# Nanobody mutations at the surface of a CYTH domain

A loop tyrosine, lying near a glutamate-bearing strand, was the landmark of the site examined on this CYTH domain-containing protein. The binder was a 123-residue nanobody.

Target sequence: MGIEIERKFLVINDGWRSAAHRVIPMAQGYINDMGALDRGTQNASVRVRIEGDHAALNLKSRTIGHTRQEFDYPIPVEDARALLALCVGGLIDKRRHLVEHAGLTWEVDEFLGDNAGLVVAEVELDSADQAIELPDWAGAEVTDDARYYNVALASHPYSQW

Starting nanobody: EVQLVESGGGVVQPGRSLRLSCAASGFKFSKYYMHWVRQAPGKGLEWIGNIDKSGSTEYNPSLKSLVTISRDDSTNTLYLQMNSLRAEDTAIYYCAREVEDDDRPGRGYLTSWGKGTLVTVSS

The predicted pose of the binder on its target:
């Protein structure tokens, strides 16, 4: 299992745009009712995701026992767009901008749809206590605030906060 | 405020056992996957294992026979039992909370970390 350490910050101005060099459109949603996993009436989630020019159908087991099972199947993007219309619950719709700052690549997620108005930046680190040089456009750190994560935003979108 | 506080570290002789604790506060502990991770001097992070909301565990295959992770949701405490300690087990041991983001297959974010507890195995 890979370890990912990231820190997450609110974005407070547009200063990041001049350093952005790549934009990745992203959309995702779940075909199944995620509450059914919590209740135990389903044993897997089914997620549709578009990321740039690629799309995938992901099946992920309910985490019971010692092993998570995941199956990730590439699908045509046009099929993924049709499947997104069949999703239950909220959709995540965002543009991920890659922004260089102080030797690190930041991911600035510009949310759309039900989460419009939210812009959040993430940076991956090599260690938990690594010092980082914050860019002027980075605001309050929200790393510990679960509301800013995709699963939470899908069920309780920014528009409802 | 999410807080994770590790304890139980110290100097131990090779071959001995040690149990680490992680006291959690500021969130609903029972709703989250919890992890143990360590960092030896001058090395990168090494994942030890996790424990899910139901108490089921998954371990780094290289450490599986030496460690056991458990949780007590009534006291908001995560545990790491380590047996047959060796000099190479000298490290700072961290507990961490996973937040599900579902960004990529097989991937969870370790978003909240403790400050760690040092274990020194002196030969």
């Amino acid at each position: 299992m890979g370890i990912e350490i990231e820190r997450k910050f609110l974005v407070i101005n547009d200063g990041w745009r001049s350093a952005a060099h790549r934009v990745i459109p992203m959309a995702q949603g779940y075909i199944n009712d995620m509450g059914a996993l919590d209740r135990g009436t389903q044993n897997a989630s089914v997620r549709v995701r578009i990321e740039g020019d690629h799309a995938a159908l992901n099946l992920k087991s309910r985490t019971i026992g010692h092993t998570r099972q995941e199956f990730d199947y590439p699908i045509p993007v046009e099929d993924a767009r049709a499947l997104l219309a069949l999703c239950v619950g909220g959709l995540i719709d965002k543009r991920r901008h890659l922004v260089e700052h102080a030797g690190l690549t930041w991911e600035v997620d510009e949310f759309l749809g039900d989460n419009a108005g939210l812009v959040v930046a993430e940076v991956e680190l090599d260690s938990a206590d690594q010092a980082i040089e914050l860019p002027d456009w980075a605001g309050a750190e929200v790393t510990d605030d679960a509301r800013y994560y995709n699963v939470a935003l899908a069920s309780h979108p920014y528009s409802q906060w | 405020e999410v807080q994770l506080v590790e304890s139980g570290g110290g100097v131990v002789q090779p071959g001995r056992s040690l149990r680490l604790s992680c006291a959690a506060s500021g969130f609903k502990f029972s709703k989250y996957y919890m992890h143990w991770v360590r960092q030896a001097p001058g090395k990168g992070l090494e994942w030890i294992g996790n424990i899910d909301k139901s108490g089921s565990t998954e371990y780094n295959p290289s450490l599986k026979s030496l460690v056991t992770i458990s949780r007590d949701d009534s006291t908001n405490t995560l545990y790491l039992q380590m047996n047959s300690l060796r000099a190479e087990d000298t490290a700072i041991y961290y507990c961490a909370r996973e937040v599900e983001d579902d960004d990529r297959p097989g991937r969870g974010y370790l978003t909240s970390w403790g400050k760690g507890t040092l274990v020194t195995v002196s030969s």

All structures and outcomes below were predicted by computation, and none was checked by experiment. Numbering is sequential along each chain rather than by an antibody scheme, and residues belong to the binder unless assigned to the target. A script made each design from the incumbent, the best design up to that point. The first incumbent was the starting nanobody, which could not be placed reliably on the target.

## Design 1: Tyr33Asn and Arg107Lys

Next to the incumbent, the Tyr33Asn/Arg107Lys variant was predicted to bind worse. It removed an aromatic ring from CDR1 and exchanged one positive side chain for another in CDR3. With no dependable binding mode, contacts could not explain the decline.

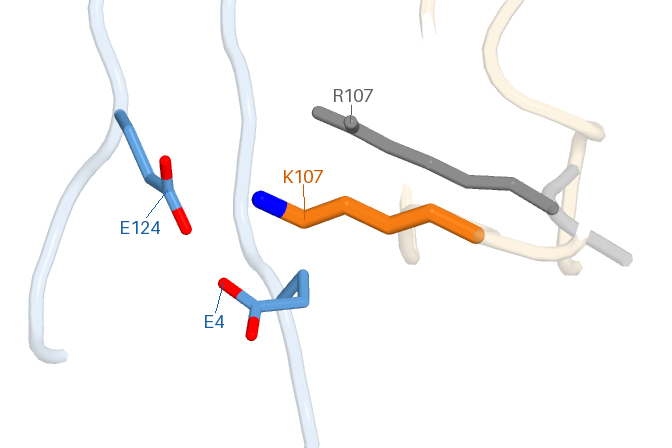
Arg107Lys, with the old side chain in gray, the new one in orange, and target Glu4 and Glu124 in blue. Dashes in these pictures mark polar contacts in a single prediction; the text goes by what most predictions agree on, which may be fewer bonds.

## Design 2: Asp52Arg and Asp101Ser

After Asp52Arg and Asp101Ser, the binder showed a loss in predicted affinity. One mutation reversed a CDR2 charge and the other neutralized a CDR3 charge. The binder's placement remained too uncertain to suggest a cause.

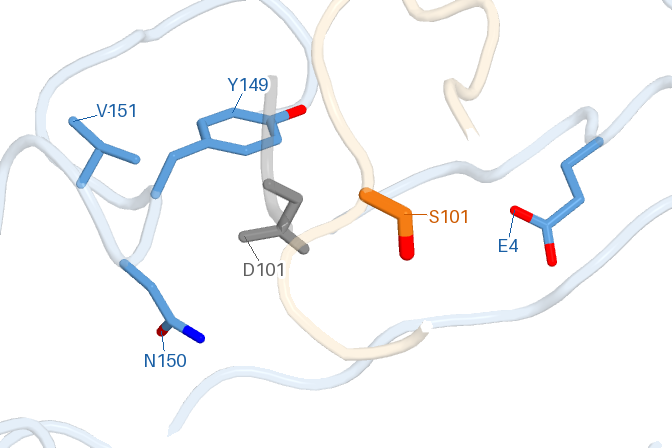
Asp101Ser with target Glu4, Tyr149, Asn150 and Val151.

## Design 3: Asp101Ser

Asp101Ser was then examined alone: modelled binding worsened. Replacing this CDR3 carboxylate with a hydroxyl was thus unfavorable in itself, though no trustworthy contacts showed why. The starting nanobody remained the incumbent.

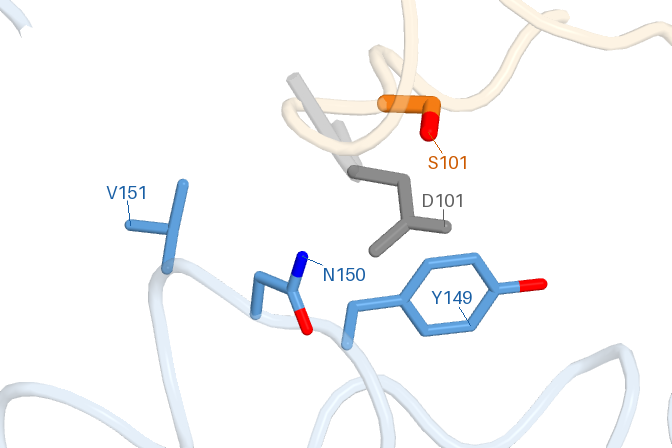
Asp101Ser beside target Tyr149, Asn150 and Val151.

## Design 4: Arg104Lys and Tyr109Leu

Arg104Lys with Tyr109Leu, both in CDR3, was expected to strengthen the complex greatly. A credible binding mode emerged, in which Lys104 formed a salt bridge with target Glu124 and Leu109 rested against target Glu4, Glu6 and Tyr149. The smaller side chains may have fitted these acidic strands better, but their contributions could not be separated. Both were carried forward.

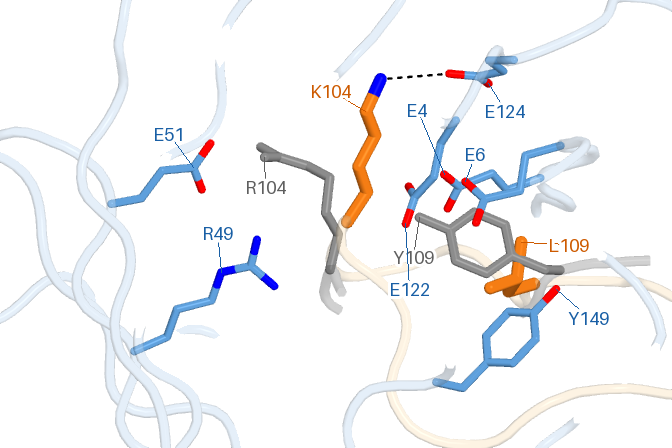
Arg104Lys and Tyr109Leu among target Glu4, Glu6, Glu124 and Tyr149.

## Design 5: Tyr33Glu and Leu109Tyr

The Tyr33Glu/Leu109Tyr mutant was computed to bind less tightly than the incumbent. Tyr33 had hydrogen-bonded to target Thr63 and leaned on target Arg68, whereas glutamate offered only a salt bridge to that arginine. Tyr109 still touched target Glu6 but lost target Glu4 and Tyr149. Either exchange could have been responsible.

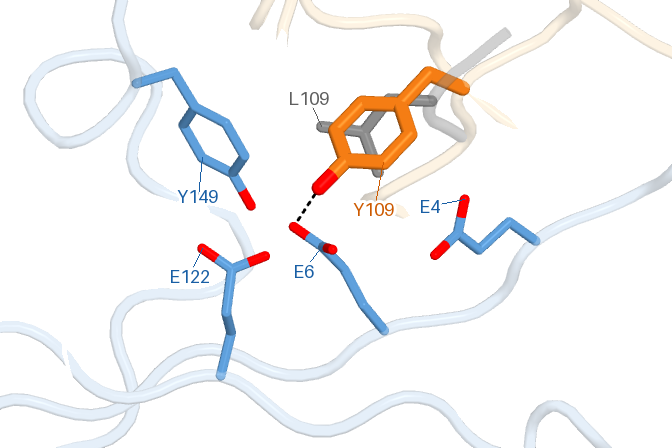
Leu109Tyr with target Glu4, Glu6, Glu122 and Tyr149.

## Design 6: Pro105Phe and Leu109Tyr

For Pro105Phe with Leu109Tyr, the predicted interface was far worse than the incumbent's. In CDR3, Phe105 kept proline's contact with target Asp72 and added target Arg49 and Asn58. Tyr109 again lost target Tyr149, and Lys53 lost its salt bridge to target Asp38. The new packing apparently did not offset the disturbance.

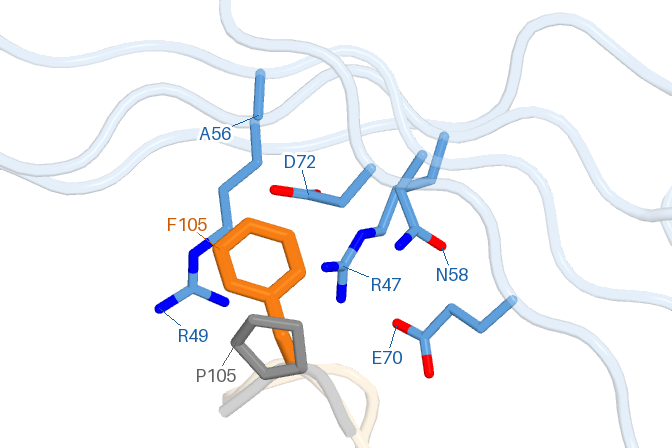
Pro105Phe near target Arg49, Asn58 and Asp72.

## Design 7: Val99Ile

Next to the incumbent, the Val99Ile variant was predicted to bind about equally well. The larger CDR3 side chain stayed against target Tyr149 and also reached target Asp144, while CDR2 contacts with target Asp38, Thr63 and His66 lapsed. These changes may have cancelled out, and Val99 was retained.

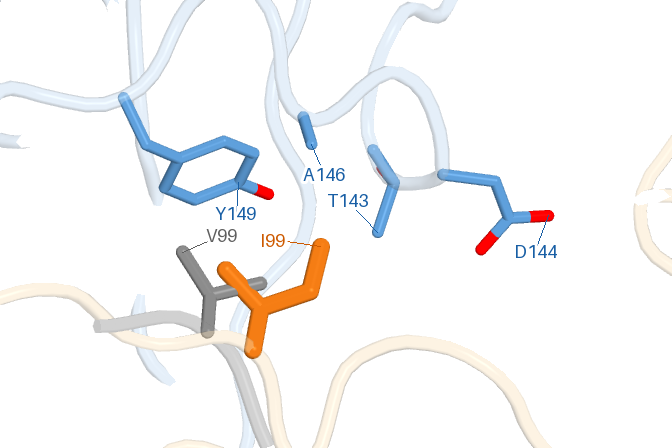
Val99Ile beside target Thr143, Asp144, Ala146 and Tyr149.

## Design 8: Tyr33Asp and Ser56Tyr

After Tyr33Asp and Ser56Tyr, the binder showed a gain in predicted affinity. Asp33 traded tyrosine's hydrogen bonds to target Thr63 for salt bridges with target Arg62 and Arg68. In CDR2, where serine had touched target Thr63, Tyr56 lay along target Gly65, His66 and Thr67, hydrogen-bonding to the last. Complementary charge and a broad ring plausibly suited this basic loop, although neither mutation was isolated. Both were carried forward.

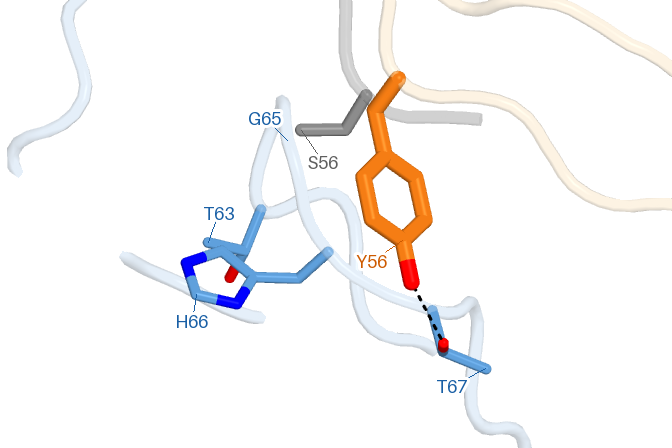
Ser56Tyr with target Thr63, Gly65, His66 and Thr67.

## Design 9: Pro105Phe

Pro105Phe was examined by itself: modelled binding worsened sharply. Phenylalanine added target Arg49 to the existing contact with target Asp72, but Asp52 and Tyr56 lost their hydrogen bonds to target Gly65 and Thr67, respectively. Proline's constrained backbone may have maintained a CDR3 shape that positioned the rest of the binder.

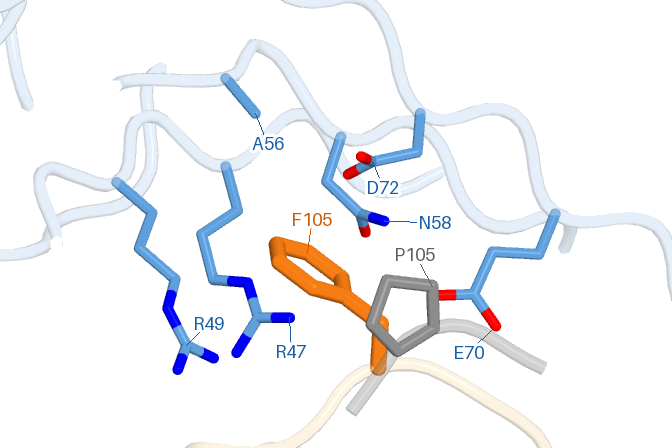
Pro105Phe among target Arg47, Arg49, Glu70 and Asp72.

## Design 10: Arg97Thr and Pro105Val

Arg97Thr with Pro105Val was expected to weaken the complex severely. At the base of CDR3, Arg97 had hydrogen-bonded to the backbone of target Asp144, while the shorter threonine found no lasting partner. Val105 still touched target Asp72, but Asp101 lost contacts with target Tyr149 and Asn150. This fitted a structural role for proline, though losing arginine could also have mattered.

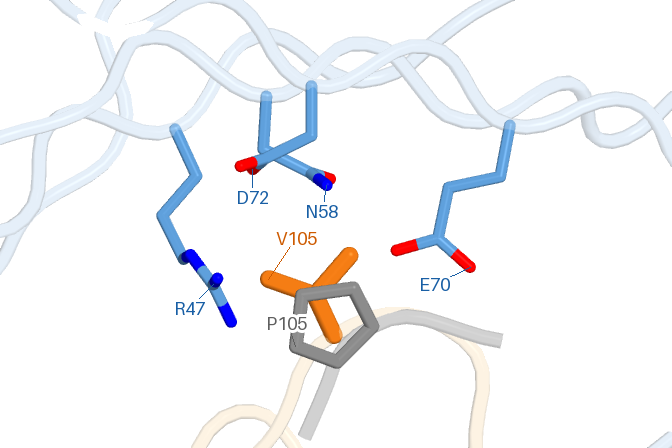
Pro105Val with target Arg47, Asn58, Glu70 and Asp72.

## Design 11: Gly108Pro

The Gly108Pro mutant was computed to bind more tightly than the incumbent. This CDR3 glycine had made backbone-to-backbone hydrogen bonds with target Gly2 and Glu4. Proline, which lacks an amide hydrogen, kept only the latter but settled against target Met1 and Ile3. Thr57 also gained hydrogen bonds to target His66. Added side-chain contact or reduced flexibility may have helped, and Pro108 was carried forward.

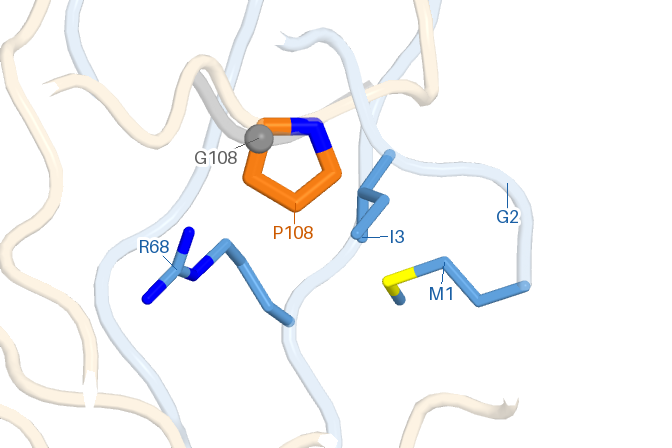
Gly108Pro beside target Met1, Gly2, Ile3 and Arg68.

## Design 12: Pro108Ser

For Pro108Ser, the predicted interface was roughly equal to the incumbent's. Serine gave up the packing against target Met1 and Ile3, restored the backbone bond to target Gly2 and hydrogen-bonded to target Arg68. Polar contacts seemed able to substitute for nonpolar ones here. Pro108 stayed.

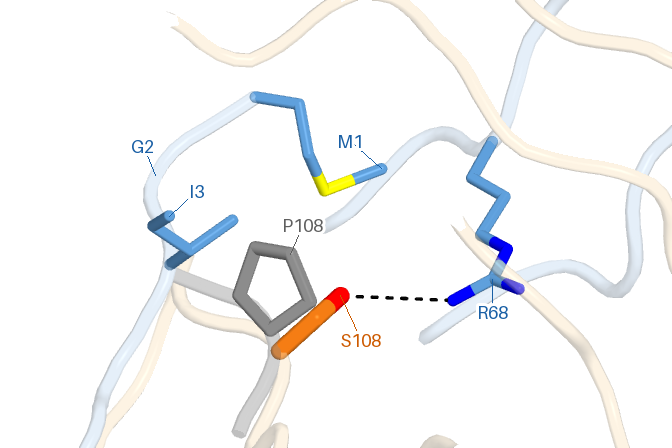
Pro108Ser with target Met1, Gly2, Ile3 and Arg68.

## Design 13: Glu98Asn

Next to the incumbent, the Glu98Asn variant was predicted to bind worse. Glu98 in CDR3 had formed a salt bridge with target Arg68, whereas the shorter, neutral asparagine made no persistent contact. Glu100 paired with that arginine instead, apparently without making up the loss.

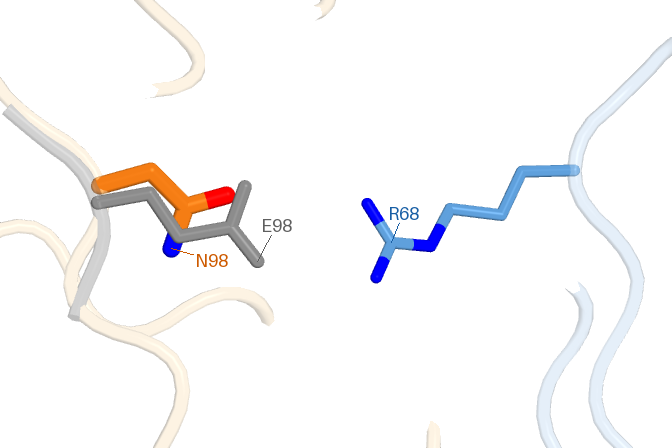
Glu98Asn and target Arg68.

## Design 14: Val99Phe and Leu109Tyr

After Val99Phe and Leu109Tyr, the binder showed a large loss in predicted affinity. Both rings preserved the earlier packing. Phe99 also reached target Ala146, and Tyr109 hydrogen-bonded to target Glu6 and Lys8, so local contacts did not explain the drop. The bulk may have shifted the binder, since Thr57 and Glu58 lost contacts with target His66.

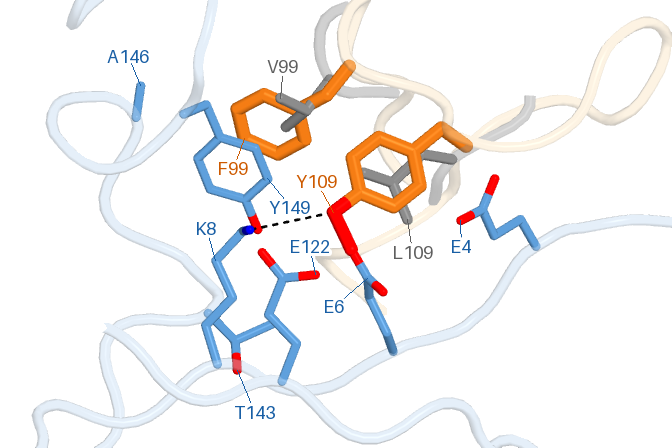
Leu109Tyr and Val99Phe among target Glu6, Lys8, Ala146 and Tyr149.

## Design 15: Glu100Leu and Ser112His

Glu100Leu and Ser112His, both in CDR3, were examined together: modelled binding worsened greatly. Glu100 had only grazed target Lys60 and Val151, while Ser112 had hydrogen-bonded to target Asp144. The mutant could no longer be placed reliably, leaving it unclear whether the lost charge or the bulkier histidine was responsible.

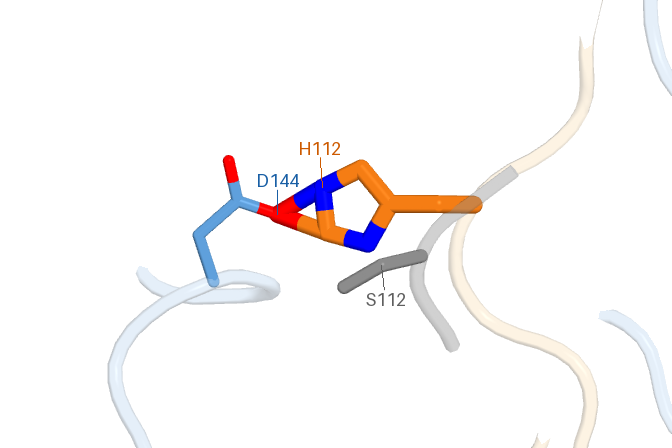
Ser112His and target Asp144.

## Design 16: Asp101Gly and Leu110Phe

Asp101Gly with Leu110Phe was expected to weaken the complex. Asp101 had hydrogen-bonded to target Gln28 and Tyr30 and formed a salt bridge with target Arg47; glycine offered only backbone hydrogen bonds. Further along CDR3, Phe110 preserved leucine's packing against target Ile3 and its backbone bond with target Glu4. The missing carboxylate therefore seemed the likelier cause, consistent with design 3.

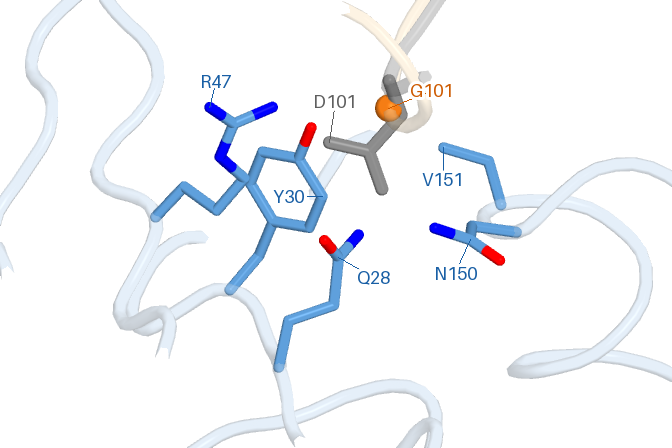
Asp101Gly with target Gln28, Tyr30, Arg47, Asn150 and Val151.

## Design 17: Lys104Arg and Leu109Tyr

The Lys104Arg/Leu109Tyr mutant, a reversal of design 4, was computed to bind far less tightly than the incumbent. Lys104 had bridged target Glu4 and Glu124. Arginine paired with target Glu4 and Glu107 instead and came close to target Arg96, a possible source of repulsion. Tyr109 kept leucine's partners, but its share of the loss remained unknown.

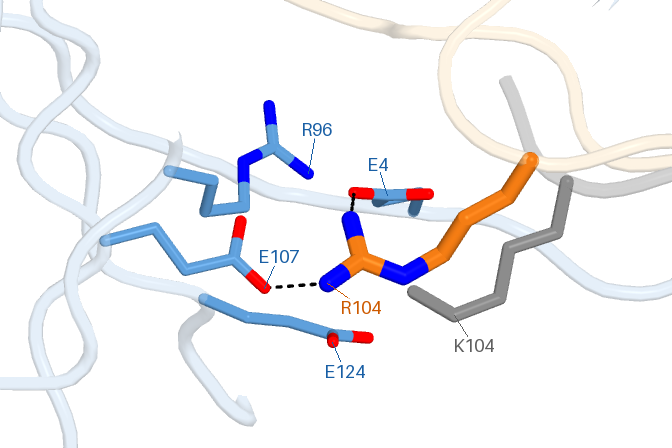
Lys104Arg among target Glu4, Arg96, Glu107 and Glu124.

## Design 18: Asp101Ile and Pro108Asn

For Asp101Ile with Pro108Asn, the predicted interface was worse than the incumbent's. Ile101 replaced aspartate's polar network with just a backbone hydrogen bond to target Lys60. Asn108 lost target Ile3 but gained hydrogen bonds to target Gly2, Lys60 and Arg68. Removing the carboxylate again offered a plausible explanation, although the mutations were not separated.

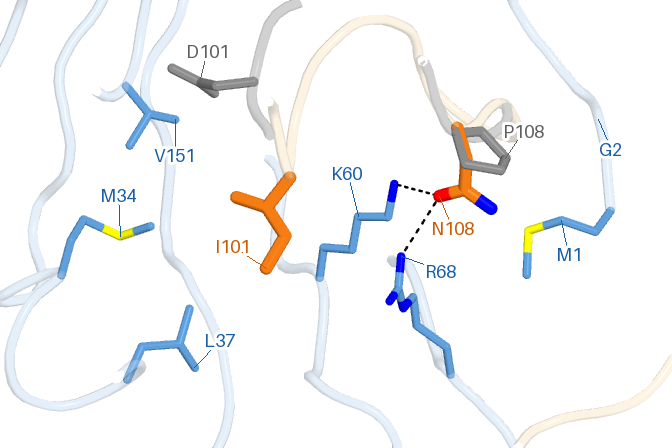
Pro108Asn and Asp101Ile with target Met1, Gly2, Lys60, Arg68 and Val151.

## The final design

Design 11 was the overall best, carrying Tyr33Asp, Ser56Tyr, Arg104Lys, Gly108Pro and Tyr109Leu. It was predicted to bind far better than the start, with moderate confidence in its modelled interface.

Final nanobody: EVQLVESGGGVVQPGRSLRLSCAASGFKFSKYDMHWVRQAPGKGLEWIGNIDKSGYTEYNPSLKSLVTISRDDSTNTLYLQMNSLRAEDTAIYYCAREVEDDDKPGRPLLTSWGKGTLVTVSS

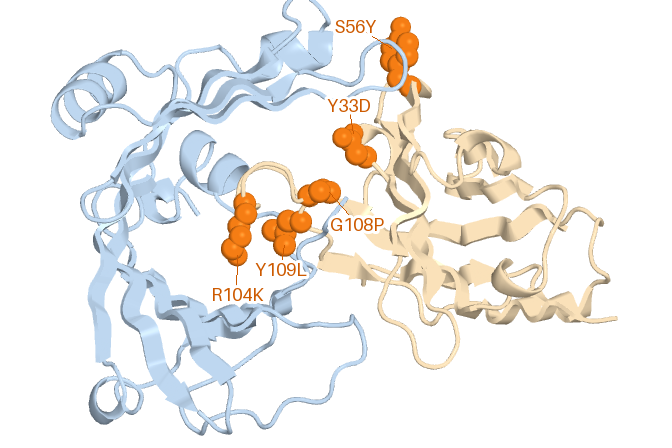
The whole final complex, with the target in pale blue, the binder in pale orange and side chains that differ from the start as orange spheres.

## What this target wants from a binder

The predictions favored an interface carried mainly by CDR3. Pro108 and Leu110 made backbone hydrogen bonds with target Glu4, while framework Val37, Trp47 and Trp113 gave target Ile3 nonpolar surroundings. At position 108, proline was preferred to glycine, and serine served about as well as proline.

They also favored charges matched to each patch: Asp101 for target Arg47 and its polar neighbors, Glu98 and Asp33 for target Arg68, and Lys104 for target Glu4 and Glu124. Single mutations supported Asp101 and Glu98. Lys104 was favored jointly with the aliphatic Leu109, which touched target Tyr149, and Asp33 jointly with the aromatic Tyr56.

The predictions argued strongly for keeping Pro105 and, on evidence from paired mutations only, for keeping Arg97 and Ser112 as hydrogen-bond partners of target Asp144. They disfavored removing the acids at 98 and 101, as well as every design that introduced an aromatic ring at 99, 105, 109 or 110, even when it added contacts, although only Phe105 was tested alone.